Reading side-chain swaps in a minibinder for an SDR oxidoreductase

A phenylalanine on a target loop stands out in this site, with binder residues gathered around both its ring and its backbone. The target is an SDR family oxidoreductase from Hyphomicrobiales, and the binder has 64 residues, with an opening loop followed by helices.

Target sequence: MSPSERTSAHSKFNLNGKTALITGAARGIGLQVALTLQEAGAAIVLTDADADRAAEAAGLFLVTPRIHQLDVTNSAAVRALADKIGLCPDILVNNAGVFRAAPTKDTTDEDWRAVLAVNLDGVFYCSRTFGSLMAERGSGAIVNVSSMCGDIVTRQESVVTSYNASKAGVNMVTKTLACEWARTGVRVNAVAPGFVRSEMTDRYPQEVVSAWCNQTPMQRMAQPHEIASAVHFLASDAASYITGTVLLVDGGYTCW

Starting binder: MRFVFFSDDMFPFYLLLIYMMNNPDISDDKIREIFEPLRDALKDDGYSDEQIDEIERQVLEARR

Predicted complex (target, then binder):
Amino acid sequence: MSPSERTSAHSKFNLNGKTALITGAARGIGLQVALTLQEAGAAIVLTDADADRAAEAAGLFLVTPRIHQLDVTNSAAVRALADKIGLCPDILVNNAGVFRAAPTKDTTDEDWRAVLAVNLDGVFYCSRTFGSLMAERGSGAIVNVSSMCGDIVTRQESVVTSYNASKAGVNMVTKTLACEWARTGVRVNAVAPGFVRSEMTDRYPQEVVSAWCNQTPMQRMAQPHEIASAVHFLASDAASYITGTVLLVDGGYTCW
Amino acid sequence: MRFVFFSDDMFPFYLLLIYMMNNPDISDDKIREIFEPLRDALKDDGYSDEQIDEIERQVLEARR
């Protein structure tokens, strides 16, 4: 260990010289992840199914990211993107996600398939394409954005069966790929967020927000940057002995 | 009822819909008032005016 490594508490969190690819990165948690990883020194490949929103999001970055439209449900498009960018990212963040809500008797086959296609198949397609390249290189980190709903059912009128099933599937994809690639130097982990604030939630009736916060030991919702910090940690060298974990970032919601 | 959400970040909005549909103490006028400030944010998330109107209609109808 060099003297400078021994004297810097932050050196293992630095992402200088690394490239990060994030899916679903035009808004919300994915955007905040991309911004946070750039602040840590990473070069950003910002991807989203919505090309116009991805282009708009680029204005928020200090260094303009590389922007690509990507529908993660299209495995051929995922492979084509890998060829087009001409590099193997050091970090892959699988954040693209959707959900549909309906009582089981009203959930169509299309509702079921549409959610699994993005949330599960998309994670697999991106991990297969970029994770295999990482494994051949002998280095890489994959962080999957799962949900606490991959492990539990939220209280009251939970009619999101396809979503919960898809996120449980992401947790097992995480563990399975972590084990498969453990000897290659590729780590695979997930974050499992609880309730996360947005500009929209700031406009909700206070009594509604308070009711949700009362279901959480920390008595508040997470800020997007609090999820992004957990992703940053798992993607960094500070997490060098961490693989196959699903890290809850839920303010204690699931522990009691 | 049946709702489509384009992002995981929309889960709190789903919970708001559930709250409104299951709360008998909230009037229909209050529900419309709750939706009014959200419309621009929903359009930013890719919803059309017609889709937003349909969501609101389903919430109001579920309470009948």

All structures and binding changes here come from computation, and none is measured at the bench. Each variant is compared with the parent, the best design so far.

We begin with F6E, F11Y and L42K. Binder F6 grazes target G97 and V98, F11 in the first helix rests against target F99, V160 and Y163, and L42 in the second meets target M200. Predicted binding is much weaker. Y11 adds a hydrogen bond to target T154, but K42 leaves M200. Putting charges in place of two hydrophobic groups may outweigh the new bond.

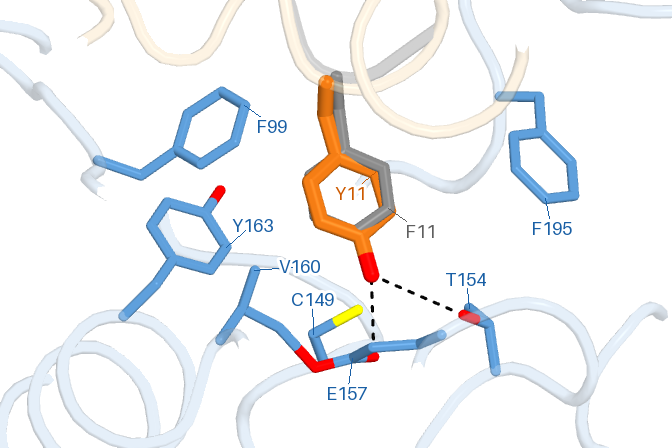
F11Y, with the old side chain gray, the new one orange, and target residues including F99, T154 and Y163 blue. Each close-up shows one of several predicted models, with close polar atoms joined by dashes; a bond that most other predictions lack is treated as absent in the text.

Next come S7Q, I18V and D44Q. Binder S7 skims target R27 and G97 to F99, I18 brushes target E157, and D44 makes a backbone hydrogen bond with target R53. Computed binding goes down sharply. V18 reaches target Q156 and W212, but Q7 finds no lasting partner and the R53 bond disappears. Other loop contacts go too, suggesting a shifted fit.

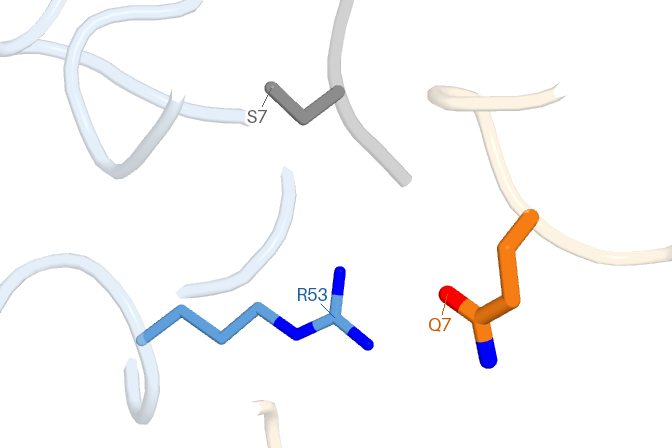
S7Q and target R53, with the old binder laid onto the new pose.

Consider F5V, F6M and P12L. Binder F5 pairs backbones with target F99, F6 makes only light contact, and P12 nestles against target T201, W212 and M221. The modelled interaction gets weaker. V5 loses the backbone bond, while L12 trades target M221 for F195. Lost pairing or lost proline rigidity could be responsible.

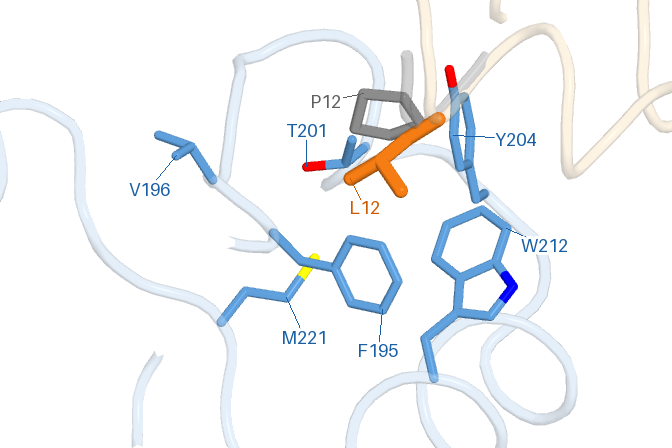
P12L among target F195, T201, W212 and M221.

Another variant combines F6M with Y14G and N22R. Binder Y14 lies against target F99, A101, V159 and V160 and hydrogen-bonds to the backbones of E157 and V159; binder N22 also bonds to E157. These swaps are predicted to impair binding greatly. R22 forms a salt bridge with E157, but glycine has neither ring nor hydroxyl, and probably gives up far more.

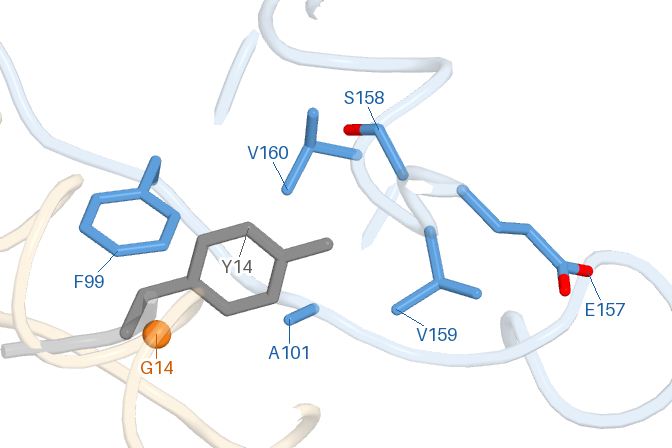
Y14G beside target F99, A101, E157 and V159.

Now take R2M, F13W and Y14Q. Binder R2 forms a salt bridge with target D111, F13 contacts target M200 and Y204, and Y14 holds the network just described. Predicted binding is far weaker, and the binder cannot be placed reliably. Altering adjacent aromatics while removing a charge pair plausibly disturbs too many supports.

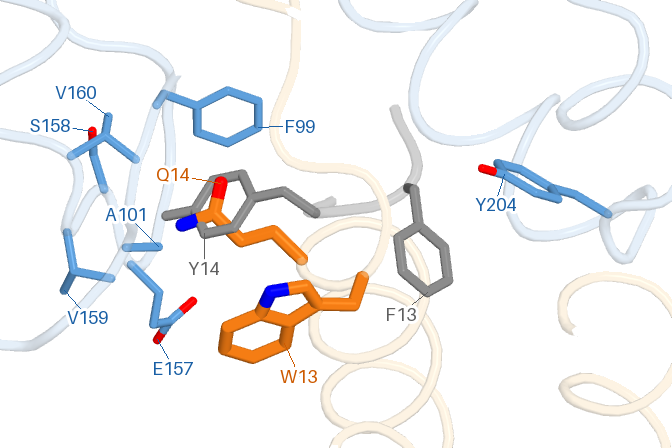
Y14Q and F13W laid onto the parent's pose, with target F99, V159 and Y204.

F5V returns alongside F11N and L15K. Binder F5 and F11 both touch target F99, while L15 leans on target F195 and W212. Computed binding drops steeply, leaving no trustworthy arrangement to inspect. An amide and a charged amine are probably poor partners for these aromatic surfaces.

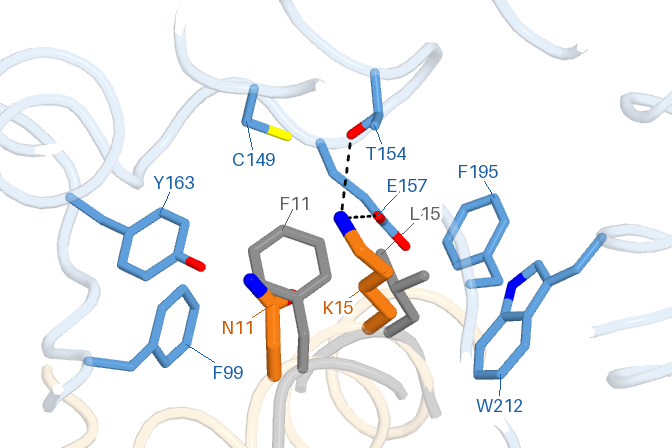
L15K and F11N with target F99, Y163, F195 and W212.

Turn to D8A, I18M and A41Y. Binder D8 contacts target G97, V98 and Y163 and forms a salt bridge with K167. Binder I18 brushes target E157, and A41 touches target M200. Predicted binding is stronger, and this becomes the parent. A8 loses the salt bridge but keeps its backbone bond to G97, and M18 makes only light contact. Y41 spreads across target E199, M200 and R203, hydrogen-bonding to R203. Broader packing may help, as may no longer burying a carboxylate, but the effects cannot be separated.

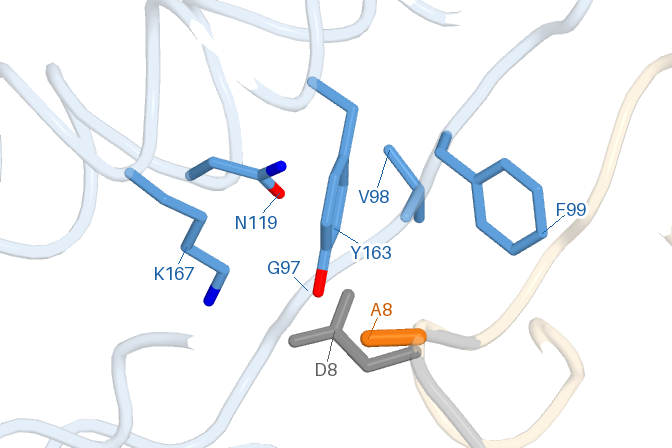
D8A near target G97, V98, Y163 and K167.

The next swaps are V4P, S7P and N22R. Binder V4 rests on target R100, while S7 and N22 only graze the target in this parent. Computed binding is essentially unchanged, so the parent stays. P7 meets target R27 and R22 pairs with target E157, but binder F5 moves from target F99 to R100. Gains and losses may cancel.

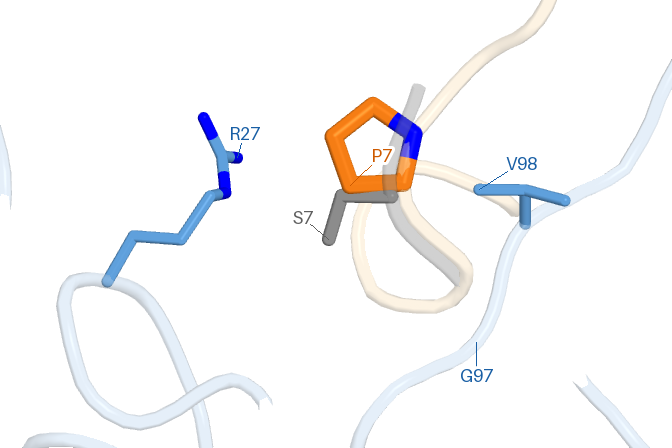
S7P beside target R27, G97 and V98.

V4P is then combined with F6M and D45E. Binder V4 touches target R100, F6 skims target G97 and V98, and D45 has a backbone bond and a salt bridge with target R27. The modelled interaction gets stronger, and all three swaps carry forward. M6 takes over the packing and backbone pairing with target F99 as F5 moves to R100, and E45 keeps the salt bridge. Both V4P variants shift F5, but here a neighbor takes its place, which may explain the difference.

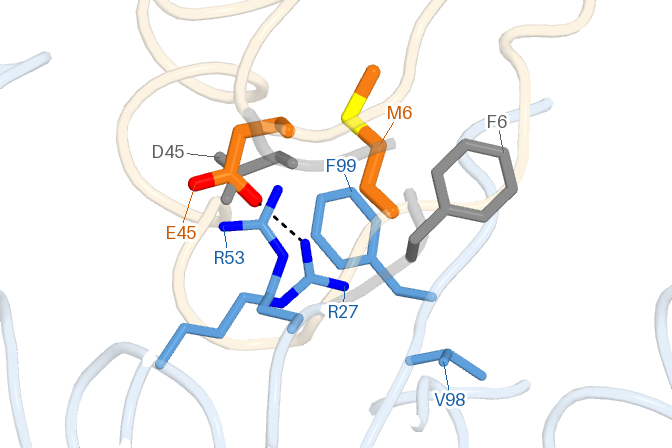
F6M and D45E with target R27, R53, V98 and F99.

Now come M1G, P12E and Y41V. Binder M1 contacts target P103 and D106, P12 sits against target T201, W212 and M221, and Y41 covers target E199 and M200. Computed binding goes down. G1 retains only faint contact, though V41 still reaches its patch. E12 hydrogen-bonds to the backbone of target V196, but placing its charge among aromatic rings is probably costly.

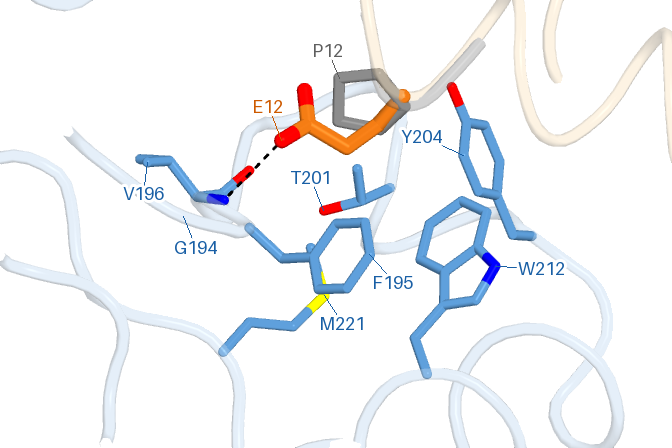
P12E among target F195, V196, T201 and W212.

Take S7G, D44R and E45Q. Binder S7 lightly touches the target's F99 loop, D44 bonds to target R53, and E45 pairs with target R27. The modelled interaction gets much weaker. R44 gains a salt bridge to target E199, while Q45 keeps only a hydrogen bond to R27. Binder D9 now pairs with R27 and releases the backbone of target I29. The altered charges and a flexible glycine may unsettle the loop.

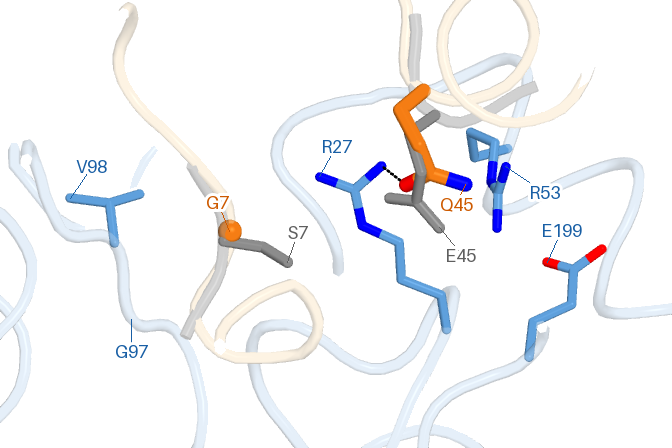
S7G and E45Q with target R27, R53, G97 and V98.

Next are M6F, Y14G and M18I. Binder M6 pairs with target F99, Y14 spans the target's F99 and V159 loops, and M18 touches V159. The set is predicted to impair binding. F6 preserves the pairing and I18 still reaches V159, whereas G14 scarcely meets the target. The missing tyrosine is the likeliest cause.

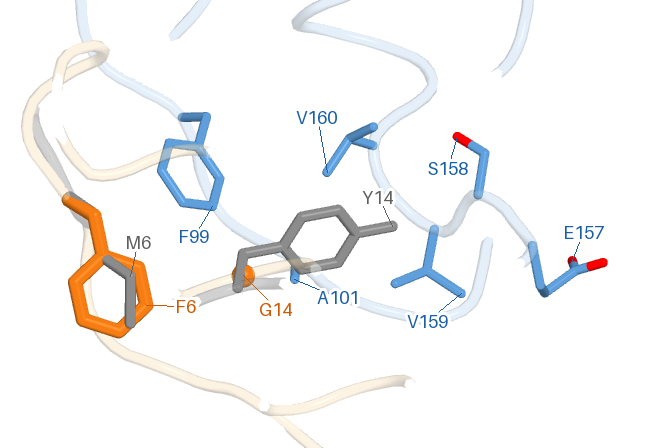
Y14G and M6F near target F99, A101 and V159.

Consider M6E, S7N and F13M. Binder M6 holds target F99, S7 skims the same loop, and F13 lies against target M200 and Y204. Predicted binding is much weaker, with no dependable placement. There are no contacts to explain this, though both variants with glutamate at binder position 6 fare badly, hinting that it suits this spot poorly.

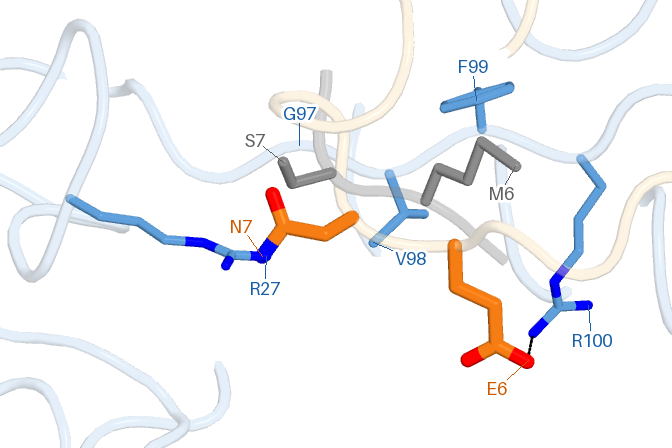
M6E and S7N beside target R27, G97, F99 and R100.

Another variant carries D9N, F11W and D44F. Binder D9 contacts target G28 and I29, F11 fits among target F99, C149, V160 and Y163, and D44 bonds to target R53. Computed binding falls. N9 and F44 preserve their contacts, but W11 loses C149 and binder F13 stops packing against target Y204. The larger ring may displace the helix.

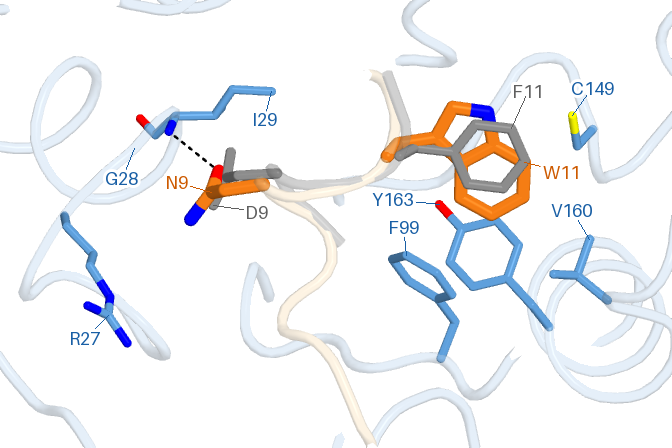
F11W and D9N with target G28, I29, F99, C149 and Y163.

R2Q, F3R and P4A alter the opening loop. Binder R2 pairs with target D111, F3 makes backbone bonds with target R100 and A101, and P4 grazes target F99 and R100. The modelled interaction gets far weaker, and the binder's position becomes uncertain. Removing the salt bridge and introducing arginine at position 3, near R100, could both contribute.

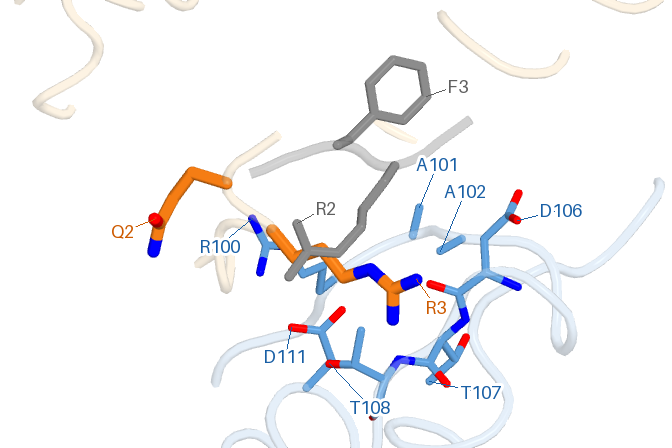
F3R and R2Q laid onto the parent's pose, with target R100, A101 and D111.

Now examine R2M, Y14D and Y19W. Binder R2 pairs with target D111, Y14 bridges two target loops, and Y19 touches target V208. Computed binding goes down markedly. W19 adds contact with target E207, but M2 has no salt bridge, and D14 loses the bonds to target E157 and V159. Aspartate is probably too short and too polar to stand in for tyrosine.

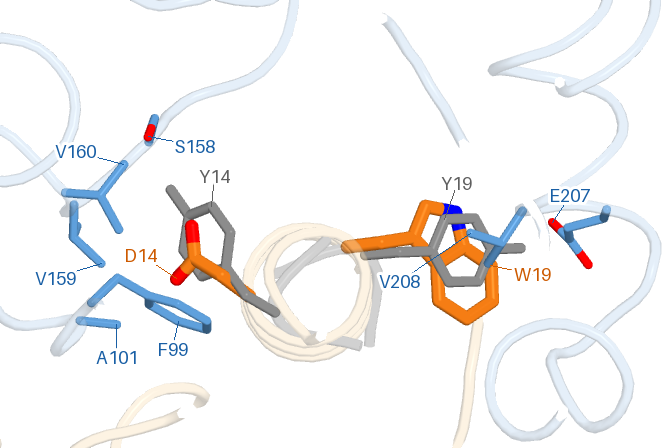
Y14D and Y19W with target F99, V159, E207 and V208.

The best design overall carries V4P, F6M, D8A, I18M, A41Y and D45E.

Final binder: MRFPFMSADMFPFYLLLMYMMNNPDISDDKIREIFEPLRDYLKDEGYSDEQIDEIERQVLEARR

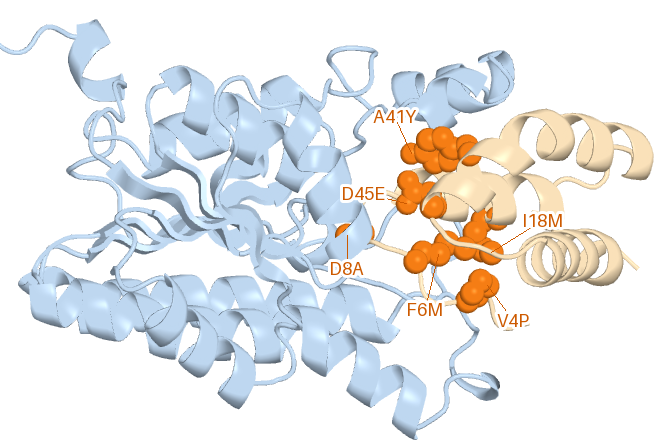
The final complex, with the target pale blue, the binder pale orange, and side chains that differ from the start as orange spheres.

The predictions favor a hydrophobic first helix on the binder: F11 among target F99, V160 and Y163, P12, L15 and L16 around target W212, and F13 against target M200 and Y204. Binder Y14 supplies both a ring and hydrogen bonds, and every variant replacing it has weaker predicted binding.

They also favor an opening loop that follows the target backbone through binder positions 3, 6 and 8, with a hydrophobic side chain at 6 and alanine sufficient at 8. Around this core, binder R2 and E45 complement target D111 and R27, while L38, Y41 and L42 cover target M200. The predictions disfavor charges at binder positions 6, 12, 14, 15 and 42, larger rings at 11, and loss of either flanking salt bridge. Because the swaps come in groups, each preference for a single position remains an inference.